# Recognition of SAS1170 by an antibody Fv

The target is the UPF0122 protein SAS1170 from Staphylococcus aureus: MGQNDLVKTLRMNYLFDFYQSLLTNKQRNYLELFYLEDYSLSEIADTFNVSRQAVYDNIRRTGDLVEDYEKKLELYQKFEQRREIYDEMKQHLSNPEQIQRYIQQLEDLE

The starting binder is an antibody Fv: VH: EVQLVESGGNLVQPGGSLRLSCEVSGFTFSRYLMSWVRQAPGQGLEWLSIILPGGQSAYAESVKDRFTISRPDSKNTLYLQMNSLRAEDTGTYFCARVSIPGSVYMDVWGQGTTVTVSS VL: DIQMTQSPSSLSASVGDRVTITCQASQDVSDNLNWYQQKPGKAPKLLIYGASTLQTGVSSKFSGSGSGTHFTLTISSLQPEDIATYYCQQGYTSRASFGGGTKVEIK

The predicted pose of the binder on its target:
Amino acid sequence: MGQNDLVKTLRMNYLFDFYQSLLTNKQRNYLELFYLEDYSLSEIADTFNVSRQAVYDNIRRTGDLVEDYEKKLELYQKFEQRREIYDEMKQHLSNPEQIQRYIQQLEDLE
Amino acid sequence: EVQLVESGGNLVQPGGSLRLSCEVSGFTFSRYLMSWVRQAPGQGLEWLSIILPGGQSAYAESVKDRFTISRPDSKNTLYLQMNSLRAEDTGTYFCARVSIPGSVYMDVWGQGTTVTVSS
Amino acid sequence: DIQMTQSPSSLSASVGDRVTITCQASQDVSDNLNWYQQKPGKAPKLLIYGASTLQTGVSSKFSGSGSGTHFTLTISSLQPEDIATYYCQQGYTSRASFGGGTKVEIK
Repeated sequence: MGQNDLVKTLRMNYLFDFYQSLLTNKQRNYLELFYLEDYSLSEIADTFNVSRQAVYDNIRRTGDLVEDYEKKLELYQKFEQRREIYDEMKQHLSNPEQIQRYIQQLEDLE
Repeated sequence: EVQLVESGGNLVQPGGSLRLSCEVSGFTFSRYLMSWVRQAPGQGLEWLSIILPGGQSAYAESVKDRFTISRPDSKNTLYLQMNSLRAEDTGTYFCARVSIPGSVYMDVWGQGTTVTVSS
Repeated sequence: DIQMTQSPSSLSASVGDRVTITCQASQDVSDNLNWYQQKPGKAPKLLIYGASTLQTGVSSKFSGSGSGTHFTLTISSLQPEDIATYYCQQGYTSRASFGGGTKVEIK
């Protein structure tokens, strides 16, 4: 788990927006400090008076849990797919047959 | 149609500078990550840099402190500023669109622009 | 950084053969492993992402499998248009890394 990995941080920011209400307060706080606030494991450990390893284990398991929610629910993936379809529709506003196909694609994501 | 078109490749002397451009179309540029990948003649692919929509970036150690990736959103253009060029920087430079709703993968590539660093 | 080791570095097979290429990661990358095809003089083209998901518009003759540190790309029936170099790439981190490539030829 890389604290400064840009893509993991960006992805977790998106997933947090969708799934934070399914987490315990401790899980949410650790995940938020590590990914959203860019705290080190040591800084979080100091803040909560726990070992660095305990923080690491919690964040790792919580990250896996959030990814499992996304695997099953696909809230983030479908959000991005809808936005991509919207962008394509804007490119083809004068083509009714193409618009009908995009609308069908949106309905298929429901 | 999603398109990425690189330009700016040229012959340059060691120690010189060059700026590559990648013009994008067919998608909302500000929503995607972008990357540069190079390929030396007869060699494999080497990742160089990635940049997030907000401007945060990462670099391969081989080019850190010499290359700068940028993406002014108003221009639909990705840039790679290359300074202190070396012979080993010779190759074809590709820009790529990066998708992240799962893993980091490069789903659309440009055709590349060729940089030659030689005396 | 994560090192990707591809094997073989090259292979030669007959038309119609089933071809398997392997990729090994220096650490667990879960299913974040992608495969690209590059024909001579052309840009790379994404074939498989997420270890086994076929990219839109890619022939189903290509399939991917694996998880963790060991991954395979299979071409079910090799044809002349499949002459290319194939690359794996880990997408587990933003500092993407590619395998060394496998050059596939027809004998």

Heavy-chain residues carry the prefix H: and light-chain residues L:, numbered sequentially along each chain. Target residues have no prefix. All structures and binding changes here are computed, not measured.

The site is mostly helical. Near the target's N-terminus, H:Leu52, H:Gln56, H:Ile100 and H:Val104 cover a nonpolar patch of Leu6, Val7 and Leu10, while L:Ser94 and L:Tyr92 hydrogen bond to Asp5 and Lys8. On a charged helix farther along the chain, H:Arg31 pairs with Glu80 and lies against Arg83, and H:Thr28 bonds to Asp87.

1. Consider H:glycine 102 to valine with L:threonine 93 to isoleucine, which is predicted to improve binding. In CDR-H3, the glycine only grazes Arg11, whereas valine rests against Gln77. In CDR-L3, isoleucine turns a glancing approach to Asp5 into close contact. The added nonpolar surface plausibly outweighs the loss of L:Tyr92's hydrogen bond to Lys8. Both swaps are carried forward.

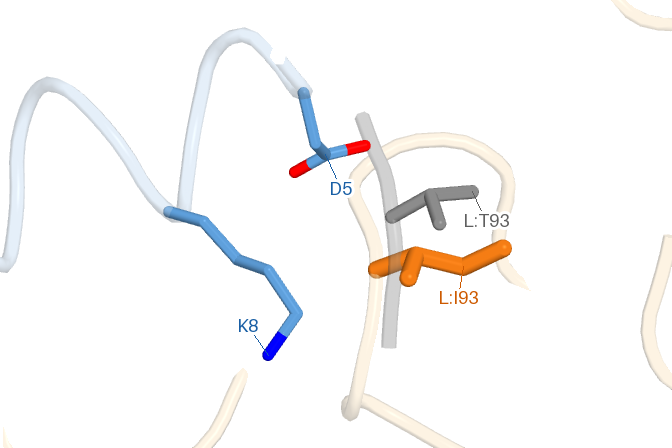
L:threonine 93 to isoleucine near Asp5 and Lys8, with the old side chain gray, the new one orange and target residues blue. Throughout, dashed lines are the polar contacts of just the one model drawn; some don't hold up in repeat predictions, and the text doesn't count them.

2. The next change is H:arginine 31 to asparagine with H:proline 101 to alanine, and the modelled hold is tighter. In CDR-H1, asparagine gives up a salt bridge, by now made with Asp87, but replaces the like-charge approach to Arg83 with a hydrogen bond. Alanine keeps proline's contacts with Tyr76, Gln77 and Glu80 and its backbone bond to Arg11. Removing the ring may let CDR-H3 settle, since H:Ile100 reaches Tyr14 and H:Ser99 bonds to Glu80. Both swaps are kept.

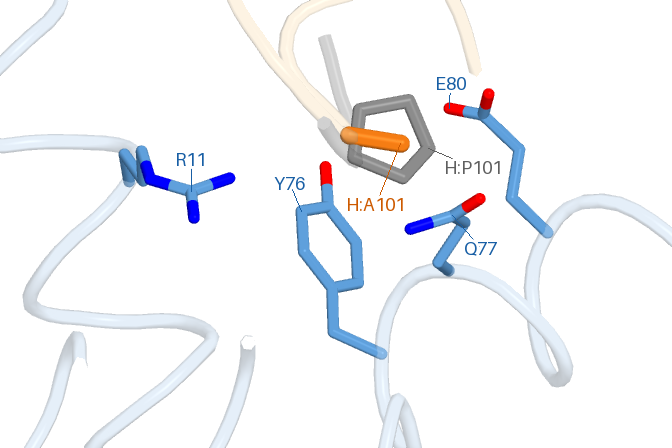
H:proline 101 to alanine beside Arg11, Tyr76, Gln77 and Glu80.

3. Swapping H:asparagine 31 to arginine and H:valine 104 to threonine improves predicted binding. The returning arginine pairs with Glu80, at the price of lying near positive Arg83, while H:Ser99 loses its bond to Glu80. Threonine, similar in shape to valine, still meets Val7. The contacts do not clearly explain the gain, but the previous advance evidently survives without asparagine. This becomes the best design so far.

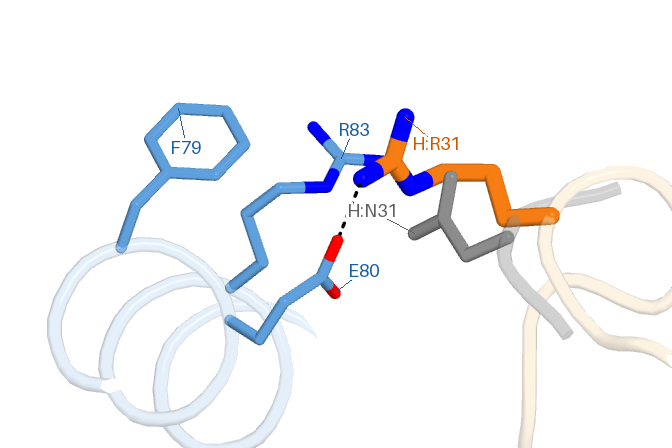
H:asparagine 31 to arginine beside Phe79, Glu80 and Arg83.

4. Grafting H:arginine 31 to leucine and H:alanine 101 to glycine onto the best design so far greatly loosens its predicted grip. Leucine cannot pair with Glu80 and hardly reaches Arg83. Glycine keeps the backbone bond to Arg11 but loses contact with Tyr76, Gln77 and Glu80, and H:Ile100 loses its own bond to Arg11. Alanine's methyl group may both fill space and steady the loop. Neither swap is kept.

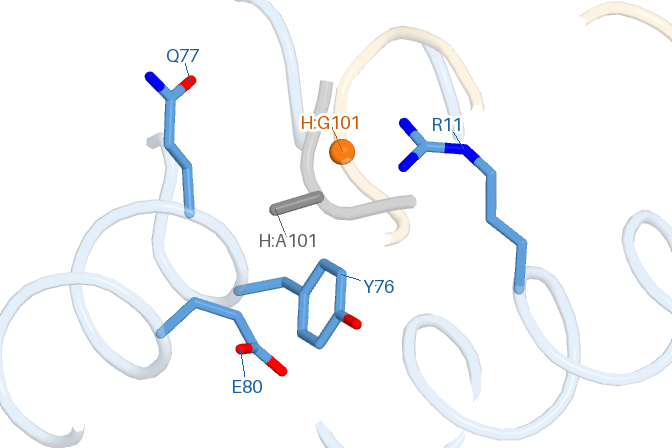
H:alanine 101 to glycine near Arg11, Tyr76, Gln77 and Glu80.

5. The candidate with H:phenylalanine 27 to asparagine and H:isoleucine 100 to tryptophan is predicted to fall far below the best design so far. Tryptophan retains isoleucine's contacts with Leu10, Arg11 and Tyr14 and adds a hydrogen bond to Tyr76. The phenylalanine has no stable target contact, and asparagine only skims Asp87 and Gln91. Yet H:Glu1 and H:Gly26 lose their bonds to Gln91, and H:Thr28 its bond to Asp87. The phenylalanine may support CDR-H1 from within, or the bulky tryptophan may displace the binder. The pair is dropped.

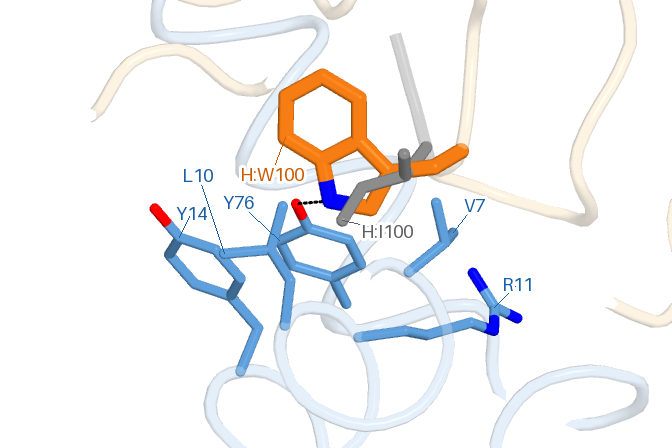
H:isoleucine 100 to tryptophan among Val7, Leu10, Arg11, Tyr14 and Tyr76.

6. Consider H:arginine 97 to lysine with H:isoleucine 100 to phenylalanine, which sharply worsens computed binding. Lysine keeps the charge but not the salt bridge to Glu84, perhaps for want of arginine's reach and broad guanidinium group. H:Tyr32 also loses its hydrogen bond to Glu84. Phenylalanine adds contact with Tyr76 to those isoleucine makes, while H:Leu33 leaves Leu10. Both swaps are discarded.

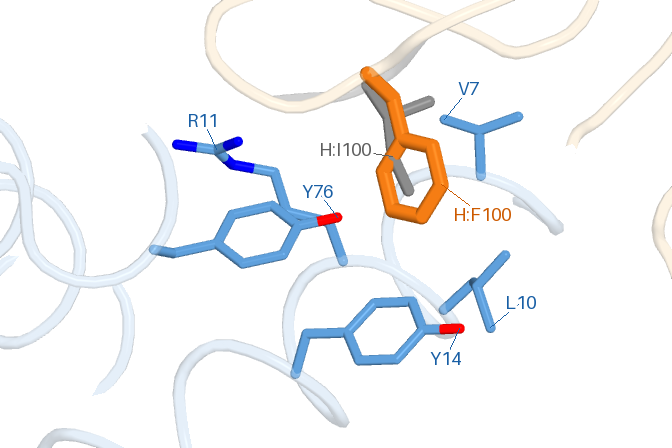
H:isoleucine 100 to phenylalanine among Val7, Leu10, Arg11, Tyr14 and Tyr76.

7. With H:arginine 31 to lysine and H:alanine 101 to glutamine, the modelled hold is looser. Lysine keeps the unfavorable proximity to Arg83 without arginine's close packing or its bridge to Glu80. Glutamine only reproduces alanine's contacts. The contacts point to position 31, although the cost of accommodating a larger polar residue at 101 cannot be excluded. Neither swap is retained.

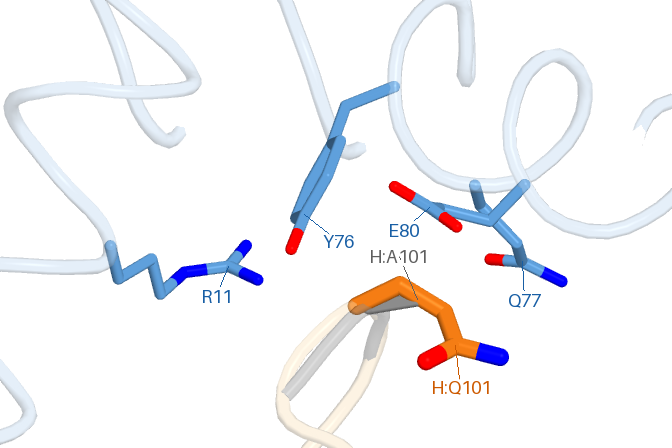
H:alanine 101 to glutamine beside Arg11, Tyr76, Gln77 and Glu80.

8. Swapping H:glycine 26 to serine and H:alanine 58 to valine has essentially no effect on predicted binding. Serine forfeits glycine's backbone bond to Gln91. In CDR-H2, valine sits against Leu6, which alanine only brushes, while H:Thr104 slips off Val7. Small gains and losses may cancel, and the best design so far stands.

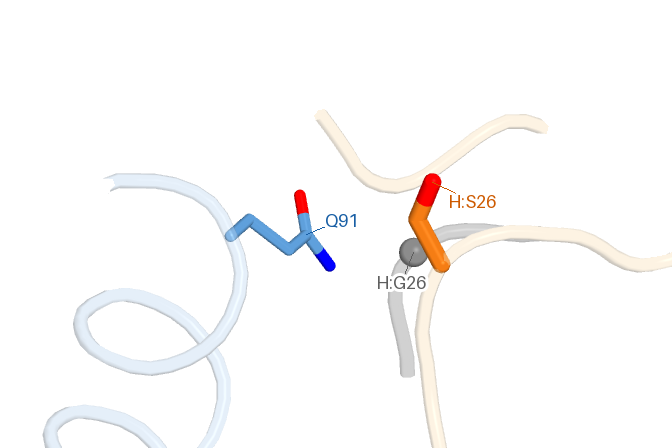
H:glycine 26 to serine next to Gln91.

9. Grafting L:tyrosine 92 to tryptophan and L:serine 94 to isoleucine onto the best design so far markedly loosens its computed grip. Tryptophan stays against Lys8 and adds a backbone bond to it. Serine hydrogen bonds to Asp5 and to the backbone of Leu6 and Val7, as suits a small hydroxyl at the start of a helix. Isoleucine touches Asn4, Leu6 and Val7 but supplies none of these bonds, a likely source of the loss. The pair is set aside.

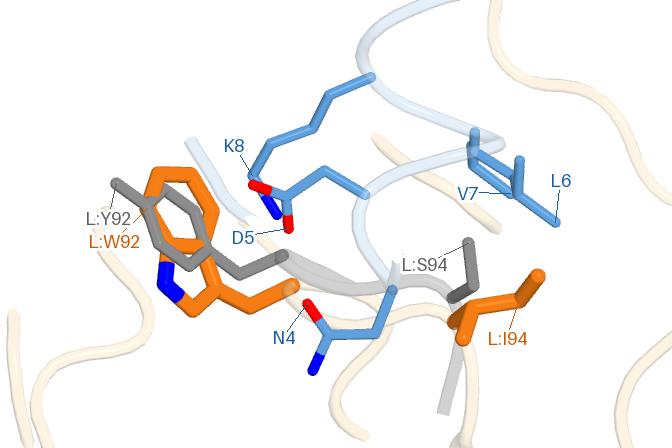
L:serine 94 to isoleucine and L:tyrosine 92 to tryptophan along Asn4, Asp5, Leu6, Val7 and Lys8.

10. The candidate with H:arginine 31 to tyrosine and L:tyrosine 92 to tryptophan roughly matches the best design so far in predicted binding. H:Tyr31 lies against Arg83 without charge repulsion, and although the salt bridge to Glu80 goes, H:Ser99 bonds to that residue instead. Tryptophan meets Lys8 as in candidate 9, which strengthens the inference that replacing L:Ser94 causes the loss there. Neither swap is adopted.

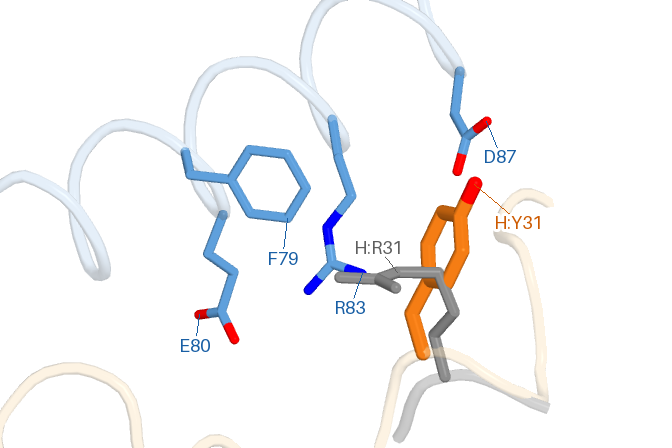
H:arginine 31 to tyrosine near Phe79, Glu80, Arg83 and Asp87.

11. Consider H:arginine 31 to aspartate with H:alanine 101 to lysine, which is expected to worsen binding. Aspartate trades the bridge to Glu80 for one to Arg83. Lysine keeps alanine's contacts, reaches Gln81 and pairs with Glu84, but H:Arg97 loses its own bridge to Glu84. The new ion pairs thus seem to replace existing ones rather than add to them. Both swaps are dropped.

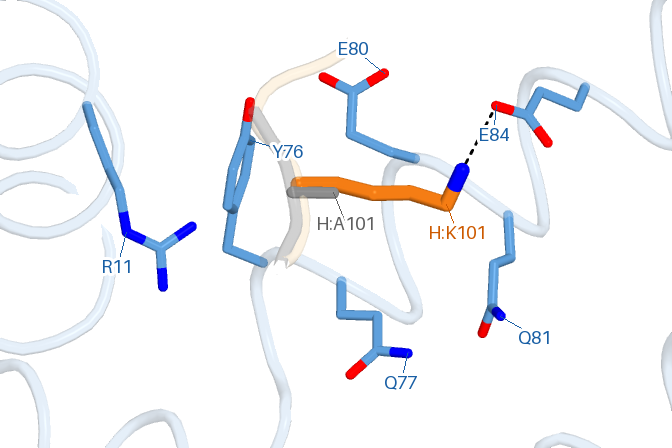
H:alanine 101 to lysine among Arg11, Tyr76, Gln77, Glu80, Gln81 and Glu84.

12. The change is H:phenylalanine 27 to arginine with H:isoleucine 100 to threonine, and the predicted hold is looser. Arginine gains contact with Gln91, but its loop loses the links from H:Gly26 to Gln91, H:Arg31 to Glu80 and H:Tyr32 to Glu84. Threonine keeps the backbone bond to Arg11 and bonds to Tyr76, yet no longer fits closely against Leu10, Arg11 and Tyr14. Lost nonpolar contact and a disturbed CDR-H1 could both contribute. The pair is not kept.

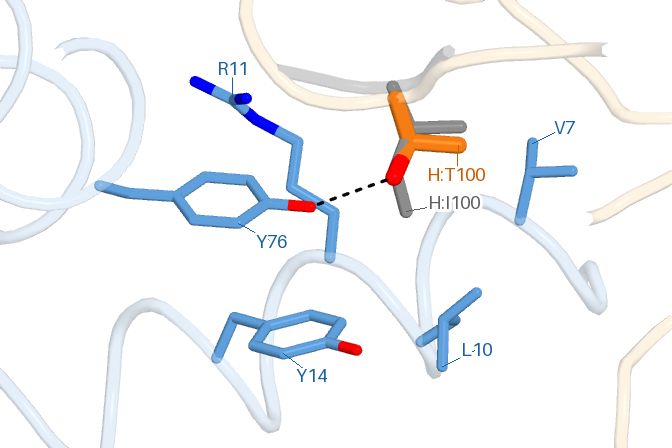
H:isoleucine 100 to threonine among Val7, Leu10, Arg11, Tyr14 and Tyr76.

13. Swapping H:leucine 52 to tyrosine and H:serine 57 to leucine greatly weakens predicted binding. Tyrosine meets Leu6 and Leu10 as leucine does, and position 57 stays at the fringe of Leu6. H:Thr104 leaves Val7, while L:Ile93 regains Asp5. These modest shifts do not explain so large a drop. Both swaps are discarded.

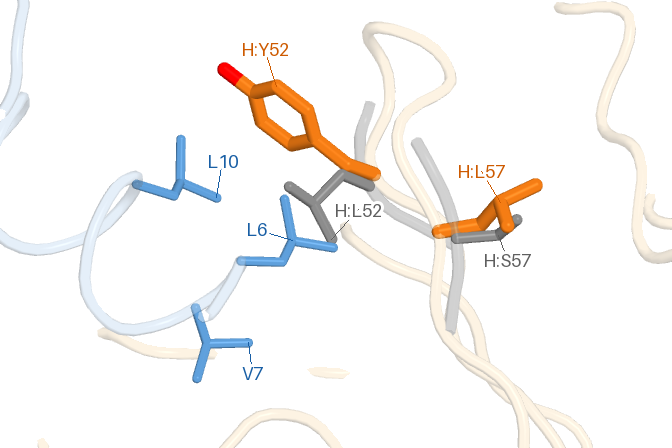
H:leucine 52 to tyrosine and H:serine 57 to leucine near Leu6, Val7 and Leu10.

14. Grafting H:leucine 33 to phenylalanine and H:arginine 97 to glycine onto the best design so far severely loosens its modelled grip. Phenylalanine keeps Leu10 and reaches Val7, which H:Thr104 vacates. Glycine abolishes the salt bridge to Glu84, and the backbone bonds to Gln91 also vanish. As in candidates 6 and 11, losing H:Arg97's bridge accompanies a poorer prediction, which suggests it is an anchor. Neither swap is retained.

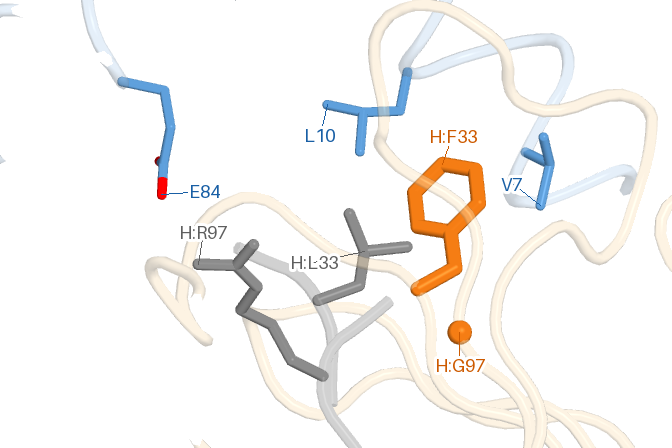
H:leucine 33 to phenylalanine and H:arginine 97 to glycine with Val7, Leu10 and Glu84.

15. The candidate with H:isoleucine 50 to phenylalanine and H:glutamine 56 to isoleucine is predicted to underperform the best design so far. Position 50 remains marginal to Val7, and isoleucine meets Leu6 as glutamine does, so greater hydrophobicity buys no new contact. Apart from H:Gly26 losing its bond to Gln91, the contacts offer little explanation. The pair is dropped.

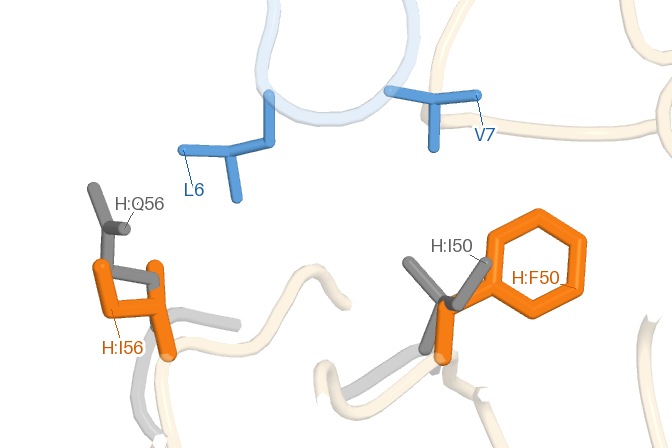
H:glutamine 56 to isoleucine and H:isoleucine 50 to phenylalanine near Leu6 and Val7.

The best design overall is candidate 3, with a confidently modelled interface and far better predicted binding than the start. It carries H:proline 101 to alanine, H:glycine 102 to valine, H:valine 104 to threonine and L:threonine 93 to isoleucine.

Its sequence is: VH: EVQLVESGGNLVQPGGSLRLSCEVSGFTFSRYLMSWVRQAPGQGLEWLSIILPGGQSAYAESVKDRFTISRPDSKNTLYLQMNSLRAEDTGTYFCARVSIAVSTYMDVWGQGTTVTVSS VL: DIQMTQSPSSLSASVGDRVTITCQASQDVSDNLNWYQQKPGKAPKLLIYGASTLQTGVSSKFSGSGSGTHFTLTISSLQPEDIATYYCQQGYISRASFGGGTKVEIK

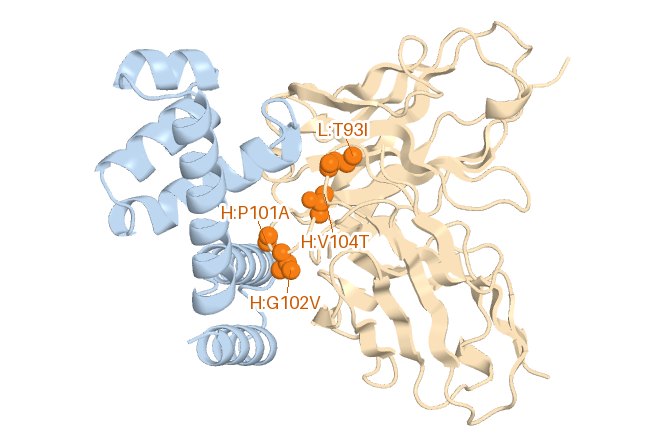
The final complex, with the target pale blue, the binder pale orange and side chains that differ from the start as orange spheres.

Because the swaps come in pairs, what this target wants from any one position is an inference. The predictions favor medium-sized aliphatic residues around Leu10, namely H:Leu33, H:Leu52 and H:Ile100. They favor a compact CDR-H3 tip, with backbone bonds to Arg11, H:Ala101 against Tyr76, Gln77 and Glu80, H:Val102 on Gln77 and H:Thr104 on Val7. The likely polar anchors are H:Arg97 with H:Tyr32 at Glu84, and the small hydroxyl of L:Ser94 at Asp5 and the adjoining backbone. Position H:31 appears to suit a residue that lies against Arg83, such as arginine or tyrosine, and L:92 accepts tyrosine or tryptophan against Lys8.

The predictions disfavor removing those anchors, replacing H:Phe27, putting glycine or a long polar residue at H:101, and introducing aromatic rings at H:33, H:50, H:52 or H:100. On this surface, an extra contact is not expected to help if it costs an existing salt bridge or hydrogen-bond network.